Designing a minibinder against an XRE-family helix-turn-helix regulator

The target, a transcriptional regulator from Paenibacillaceae, has this sequence: MFHERLKNLREERKIRQMDVASKIGIARTTYASYEQGFREPDQSTLLKIADFFKVDIDYLLGRADTPFSNPSSHDPLNDPEMQLFFKDWDKLSPERQEEVKAFMRAQLRIQEEINNHKK

The starting binder, 73 residues long, has this one: SIPPISERARRRIERKVERIIRRVRRKGGTPAEQYHNLLDELEKLSGEAKNESEFLFVQEIMDEVEAALAAVQ

The site comprises target residues R10, Q17, M18, R28, T29, A32, S33 and Q36 in helices, and R16, F38 and R39 in loops. The binder meets this arginine-rich surface with its second and third helices. All structures and binding outcomes here are computed, and none is measured in a laboratory. Each design is made by editing the best one so far, the incumbent, and is compared with it.

1. What happens when D40E/E66K lengthens an acid on helix 2 and reverses a charge on helix 3? The design is predicted to bind far worse. Binder D40 and E66 originally form salt bridges with target R16 and R28, respectively, and the variant has no reliable placement. A lysine beside R28 would plausibly be repelled, but the two edits cannot be judged separately here.

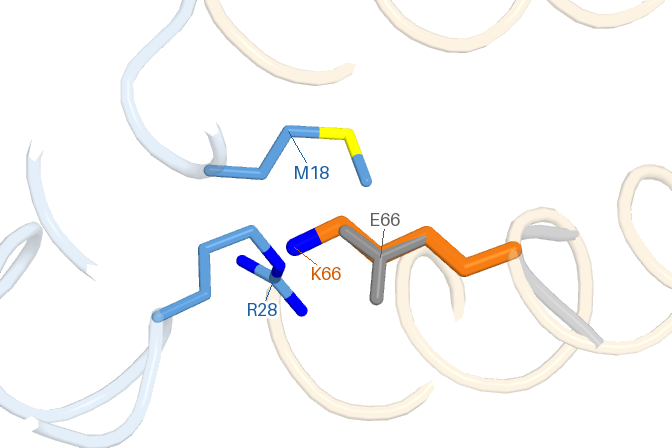
E66K near target M18 and R28, with the variant laid onto the earlier pose, the old side chain gray, the new one orange and target residues blue. In every panel, a dashed line is a polar contact in that particular model; only those that persist from model to model count as bonds in the text.

2. How does L39Y, an aromatic ring on helix 2, fare? It ranks higher and becomes the incumbent. The leucine has no consistent partner, whereas the tyrosine lies against target R16, M18 and R28. A broad ring probably suits the methionine and the long arginine side chains. Binder E43 and Q59 also gain hydrogen bonds to the target's Q17 backbone and T29, respectively, although E66 stops packing against R28.

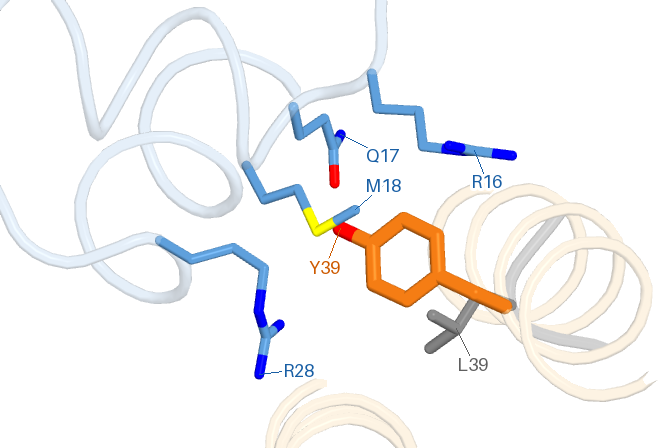
L39Y with target R16, Q17, M18 and R28.

3. What about S46G/M62F, which shrinks one side chain and enlarges another? The pair underperforms badly in silico, leaving no dependable pose. In the incumbent, binder S46 has a backbone hydrogen bond with target Q36, and M62 grazes target R28. Glycine may loosen helix 2, or the rigid phenylalanine may fit poorly beside the arginine.

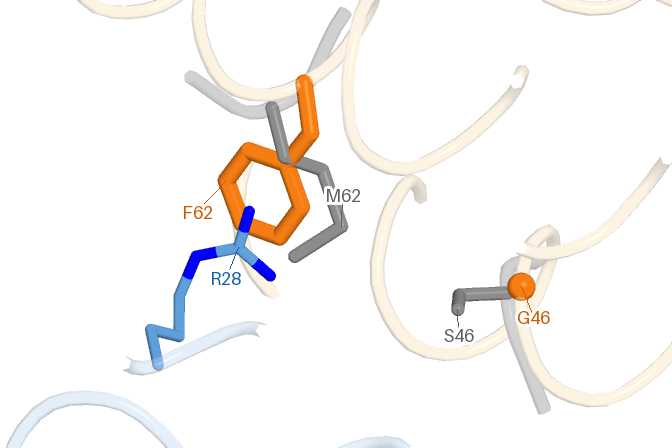
M62F and S46G with target R28.

4. Does N51S, in the loop between helices 2 and 3, make a difference? It is computed to be unfavorable. Asparagine and serine both only brush target F38, so the contacts do not explain the loss.

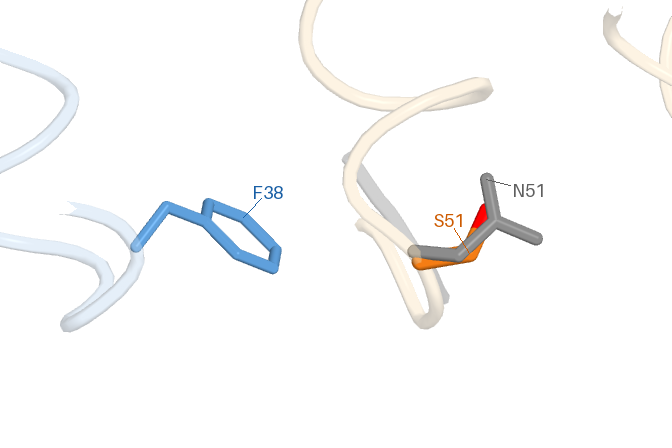
N51S with target F38.

5. And D40E on its own? It is predicted to bind worse. The aspartate forms a salt bridge with target R16, but the glutamate finds no lasting partner, and binder H36 and Y39 lose their contacts with R16 too. The charge is unchanged, which suggests that the shorter acid holds this arginine where its neighbors can reach it.

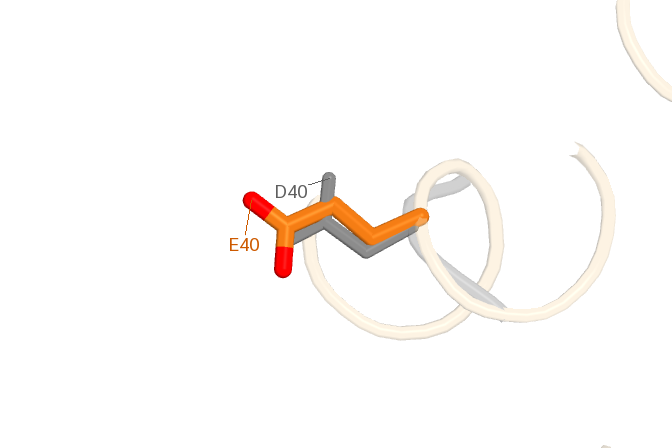
D40E, with the old binder laid onto the new pose.

6. What does L56R/M62W do on helix 3? It ranks far lower. Binder L56 and M62 make only glancing contact with target T29 and R28, respectively, yet replacing them leaves the placement uncertain. Added positive charge near an arginine-rich site could be responsible, as could the bulk of tryptophan.

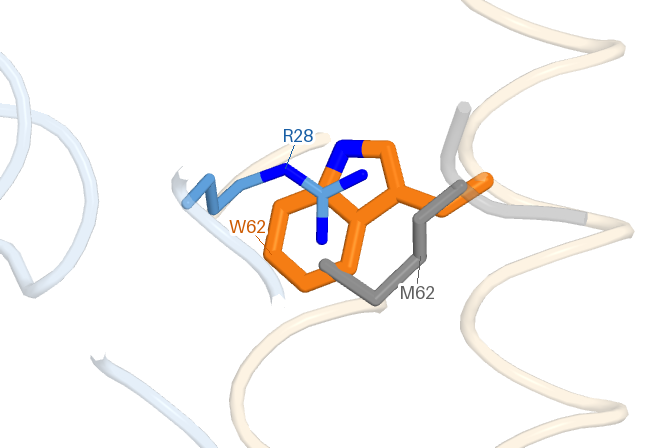
M62W with target R28.

7. How about E52I, which trades an acid for a branched hydrocarbon early in helix 3? The computed effect is strongly unfavorable. The glutamate rests against target F38, and with isoleucine no convincing complex emerges. A hydrophobic residue might seem a natural partner for phenylalanine, but it cannot pair with nearby target R39, as E52 does in the starting design.

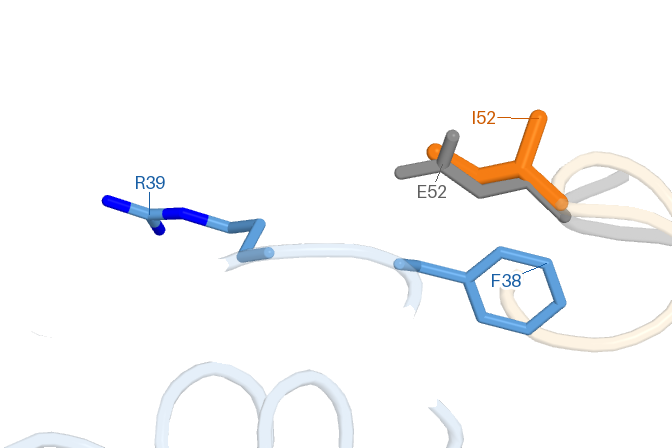
E52I with target F38 and R39.

8. What follows from G47S, a small addition late in helix 2? The design underperforms in silico. Either residue makes a backbone hydrogen bond with target Q36, but with serine, binder Q59 loses its bond to target T29. The new side chain may nudge the helices against the target, though the contacts reveal no direct cause.

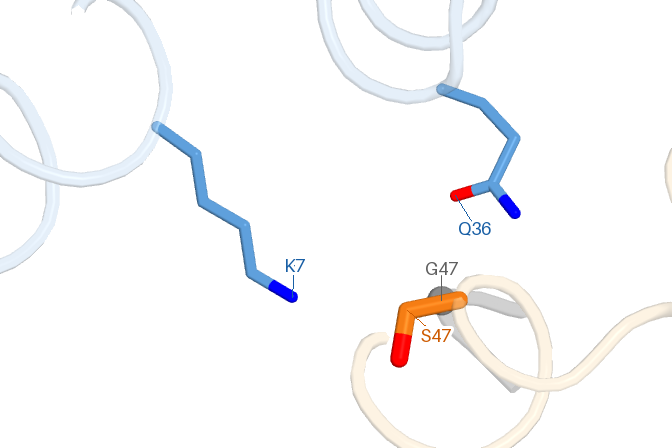
G47S with target K7 and Q36.

9. Where does the pairing S46T/E52L land? It ranks lower. The incumbent's backbone bond from S46 to target Q36 and its packing of E52 against target F38 give way to an uncertain pose. Leucine, like isoleucine, removes the charge at binder position 52, but threonine's branching could also strain helix 2, so neither edit can take the blame alone.

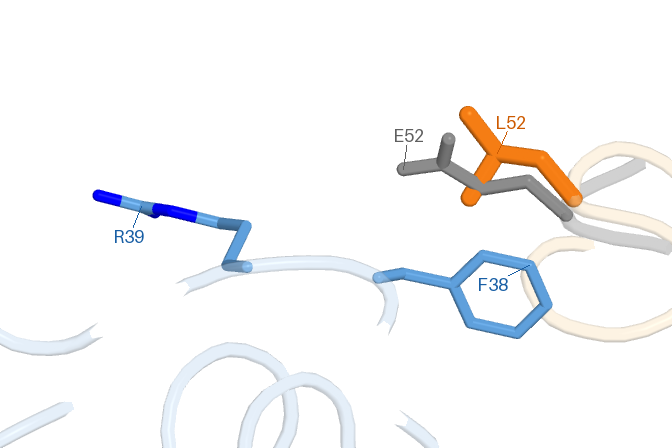
E52L with target F38 and R39.

10. What if E66D shortens an acid on helix 3? Predicted binding is worse. The glutamate lies against target M18 and forms a salt bridge with R28. The aspartate pairs with target R16 instead, the binder shifts, and its H36 and Y39 lose hold of R16. Reach seems to help determine which arginine an acid engages.

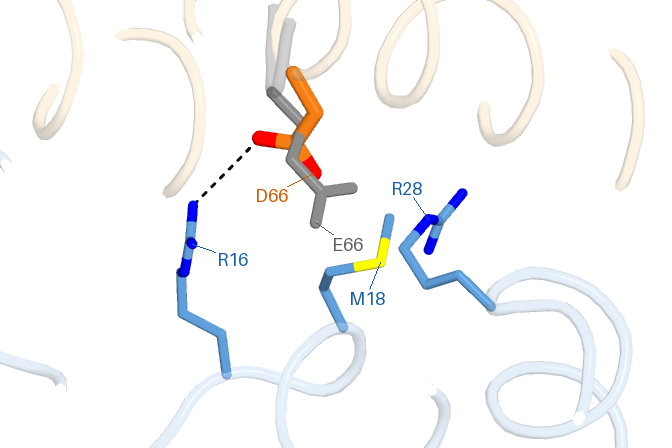
E66D with target R16, M18 and R28, the old binder laid onto the new pose.

11. How does Y39L/Q59E, restoring the leucine and adding an acid, compare? It is computed to be unfavorable, and its pose is unresolved. The tyrosine's packing against target R16, M18 and R28 is given up, along with the glutamine that hydrogen bonds to target R28 and T29. Leucine has already ranked below tyrosine, so the glutamate's own effect remains unknown.

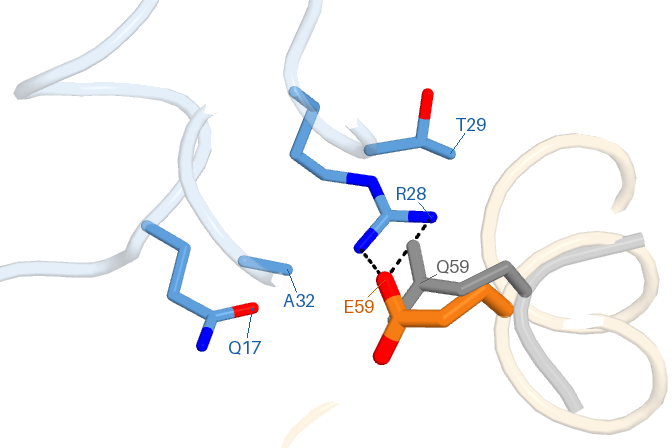
Q59E with target Q17, R28, T29 and A32.

12. What does Q59Y, a ring midway along helix 3, bring? It is predicted to bind much worse. The glutamine fits against target T29 and hydrogen bonds to it and to R28, while the tyrosine variant cannot be placed with confidence. The space may accept a slender, flexible chain more readily than a wide, rigid ring.

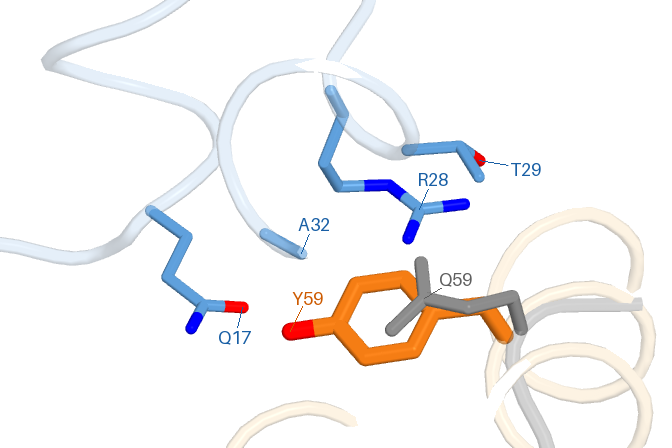
Q59Y with target Q17, R28, T29 and A32, the variant laid onto the earlier pose.

13. What does M62W do without L56R? It underperforms severely in silico. The methionine's light touch on target R28 gives way to no trustworthy pose, so tryptophan alone is enough for a large loss. Every design with a ring here has ranked far lower, suggesting that light contact need not mean spare room.

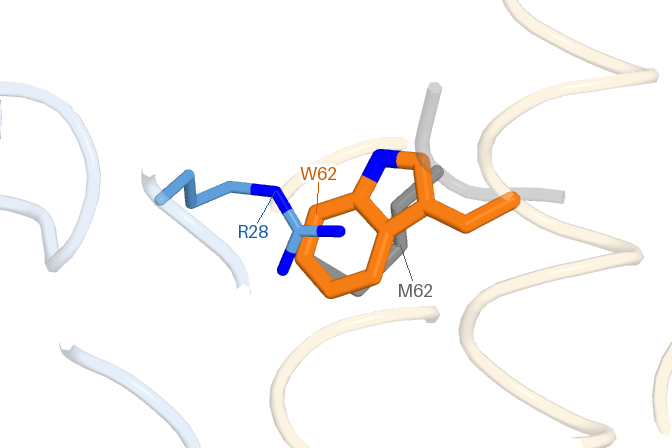
M62W with target R28.

14. Consider E43N, a shorter, neutral residue on helix 2: how does it rank? It ranks lower. The glutamate forms a salt bridge with target R10, lies against Q17 and hydrogen bonds to its backbone; asparagine keeps none of this. The binder shifts, its E52 gaining contact with target S33 and R39 and its L56 with T29, while H36 and Y39 leave target R16. E43 appears to anchor helix 2.

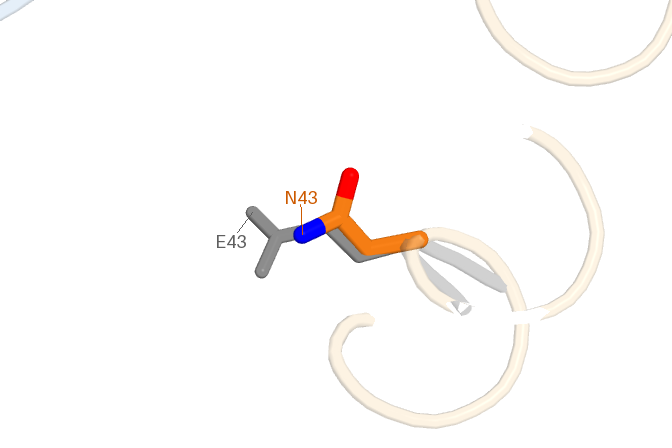
E43N, with the old binder laid onto the new pose.

15. What comes of H36W, a larger ring on helix 2? It is predicted to bind far better and takes over as incumbent. The histidine packs against target R16 and hydrogen bonds to it. Tryptophan gives up that bond but covers both R16 and M18, and binder F55 gains contact with target T29. The wider ring probably buries more of the patch that Y39 already touches.

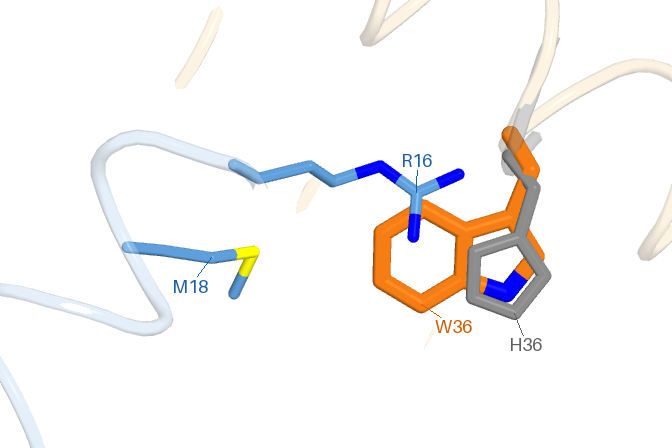
H36W with target R16 and M18.

16. What about E43Q, which keeps the length and drops the charge? It is computed to be highly unfavorable. Glutamine still rests against target Q17, but the salt bridge to R10 and the bond to the Q17 backbone disappear. Binder Y39 loses its packing against target R28, and F55 and Q59 lose contacts with T29, although Q59 gains a backbone bond with R28. Taken with E43N, this points to a need for the negative charge.

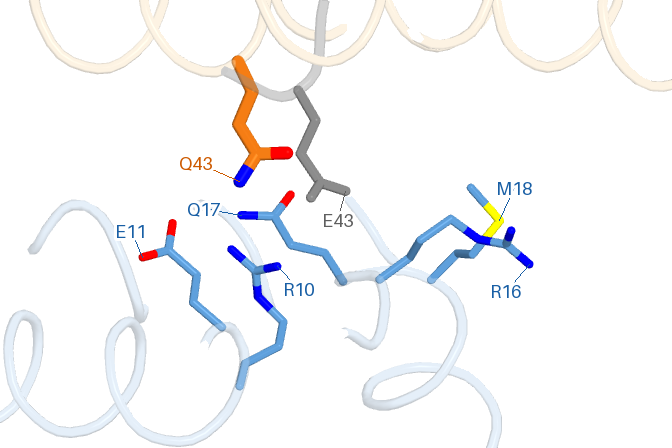
E43Q with target R10, E11, R16, Q17 and M18.

17. How does Y39L/E52D, with smaller residues on both helices, perform? It ranks far lower and yields no credible pose. In the incumbent, Y39 packs against target R16, M18 and R28 and hydrogen bonds to R28, while E52 lies against target F38 and pairs with R39. Leucine offers neither ring nor hydroxyl, and aspartate may fall short of its partner, but their shares cannot be separated.

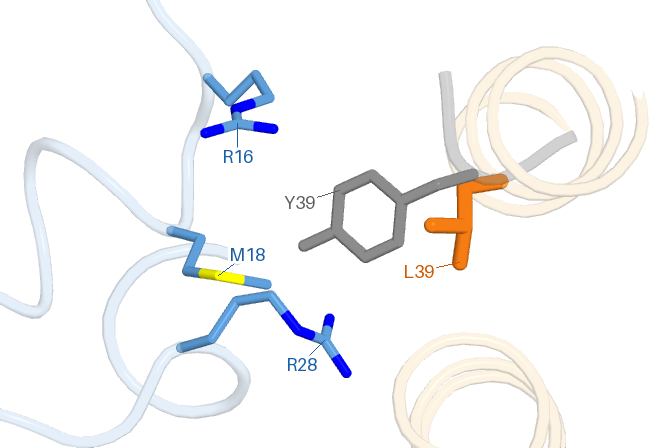
Y39L with target R16, M18 and R28.

18. And W36Q/S46H, both on helix 2? The design underperforms heavily in silico, with its placement in doubt. The edits replace the tryptophan covering target R16 and M18 and the serine whose backbone bonds with target Q36. Losing the ring is a likely contributor given H36W, although histidine may also crowd binder position 46.

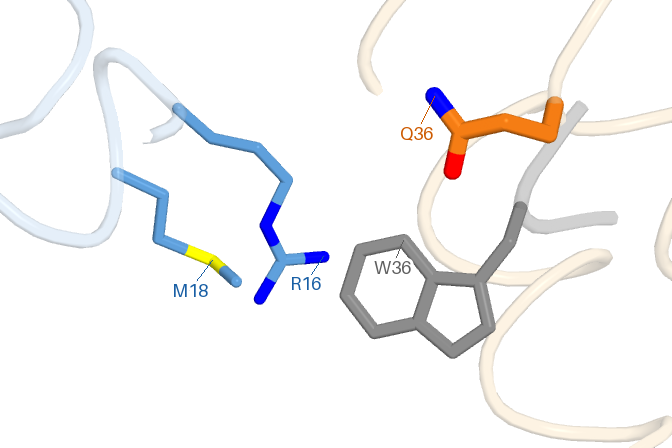
W36Q with target R16 and M18.

19. What does A49T/Q59M do, with one edit in the loop and one on helix 3? It outperforms the incumbent in silico and replaces it. The alanine only skims target Q36, whereas threonine hydrogen bonds to it. Methionine gives up glutamine's side-chain bonds to target R28 and T29, but makes a backbone bond with R28 and packs against T29 and A32; binder F55 loses contact with T29. The new hydroxyl, the flexible nonpolar chain or both may account for the gain.

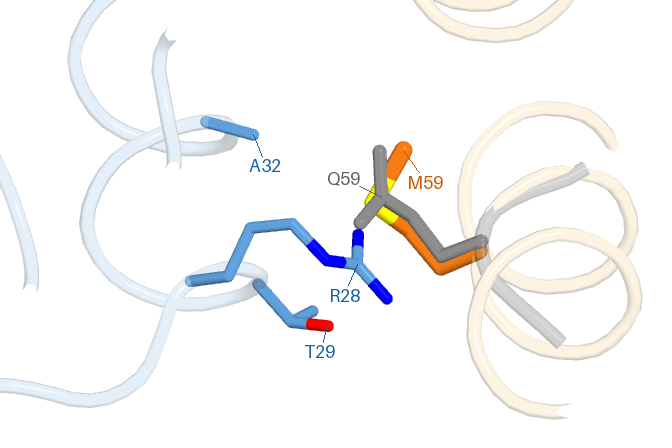
Q59M with target R28, T29 and A32.

The best design overall carries H36W/L39Y/A49T/Q59M, ranks far higher than the start and has a confidently predicted interface. Its sequence is: SIPPISERARRRIERKVERIIRRVRRKGGTPAEQYWNLYDELEKLSGETKNESEFLFVMEIMDEVEAALAAVQ

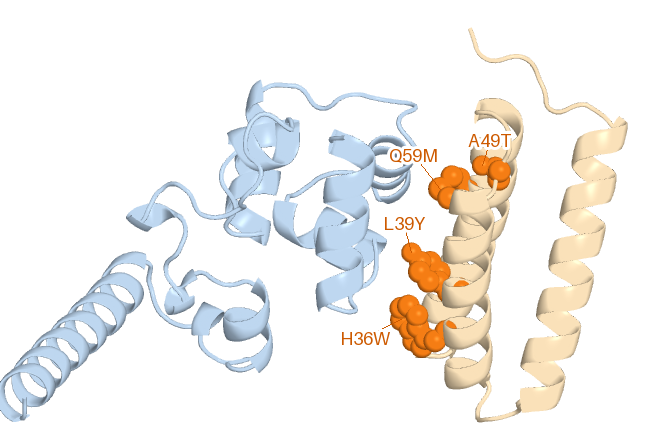
The whole final complex, with the target pale blue, the binder pale orange and side chains that differ from the start as orange spheres.

What, then, does this target want from a binder? The predictions favor aromatic rings at binder positions 36 and 39, with tryptophan and tyrosine covering target R16 and M18 and the tyrosine also reaching R28. They favor acids matched to the target's arginines: binder D40 for R16, E43 for R10, E52 for R39, and D63 and E66 for R28. Length matters as well as charge, with aspartate preferred at 40 and glutamate at 66.

Binder F55, never edited, lies across target A32, S33, Q36 and F38. Threonine at 49, bonding to target Q36, and methionine at 59, against T29 and A32, are favored as a pair, and methionine remains the choice at 62.

The predictions argue against large rings at binder positions 59 and 62, neutral amides at 43, isoleucine at 52 and serine at 47 or 51. They also give reason for caution about replacing S46 or adding positive charge near the arginines, though those edits appear only in combination with others.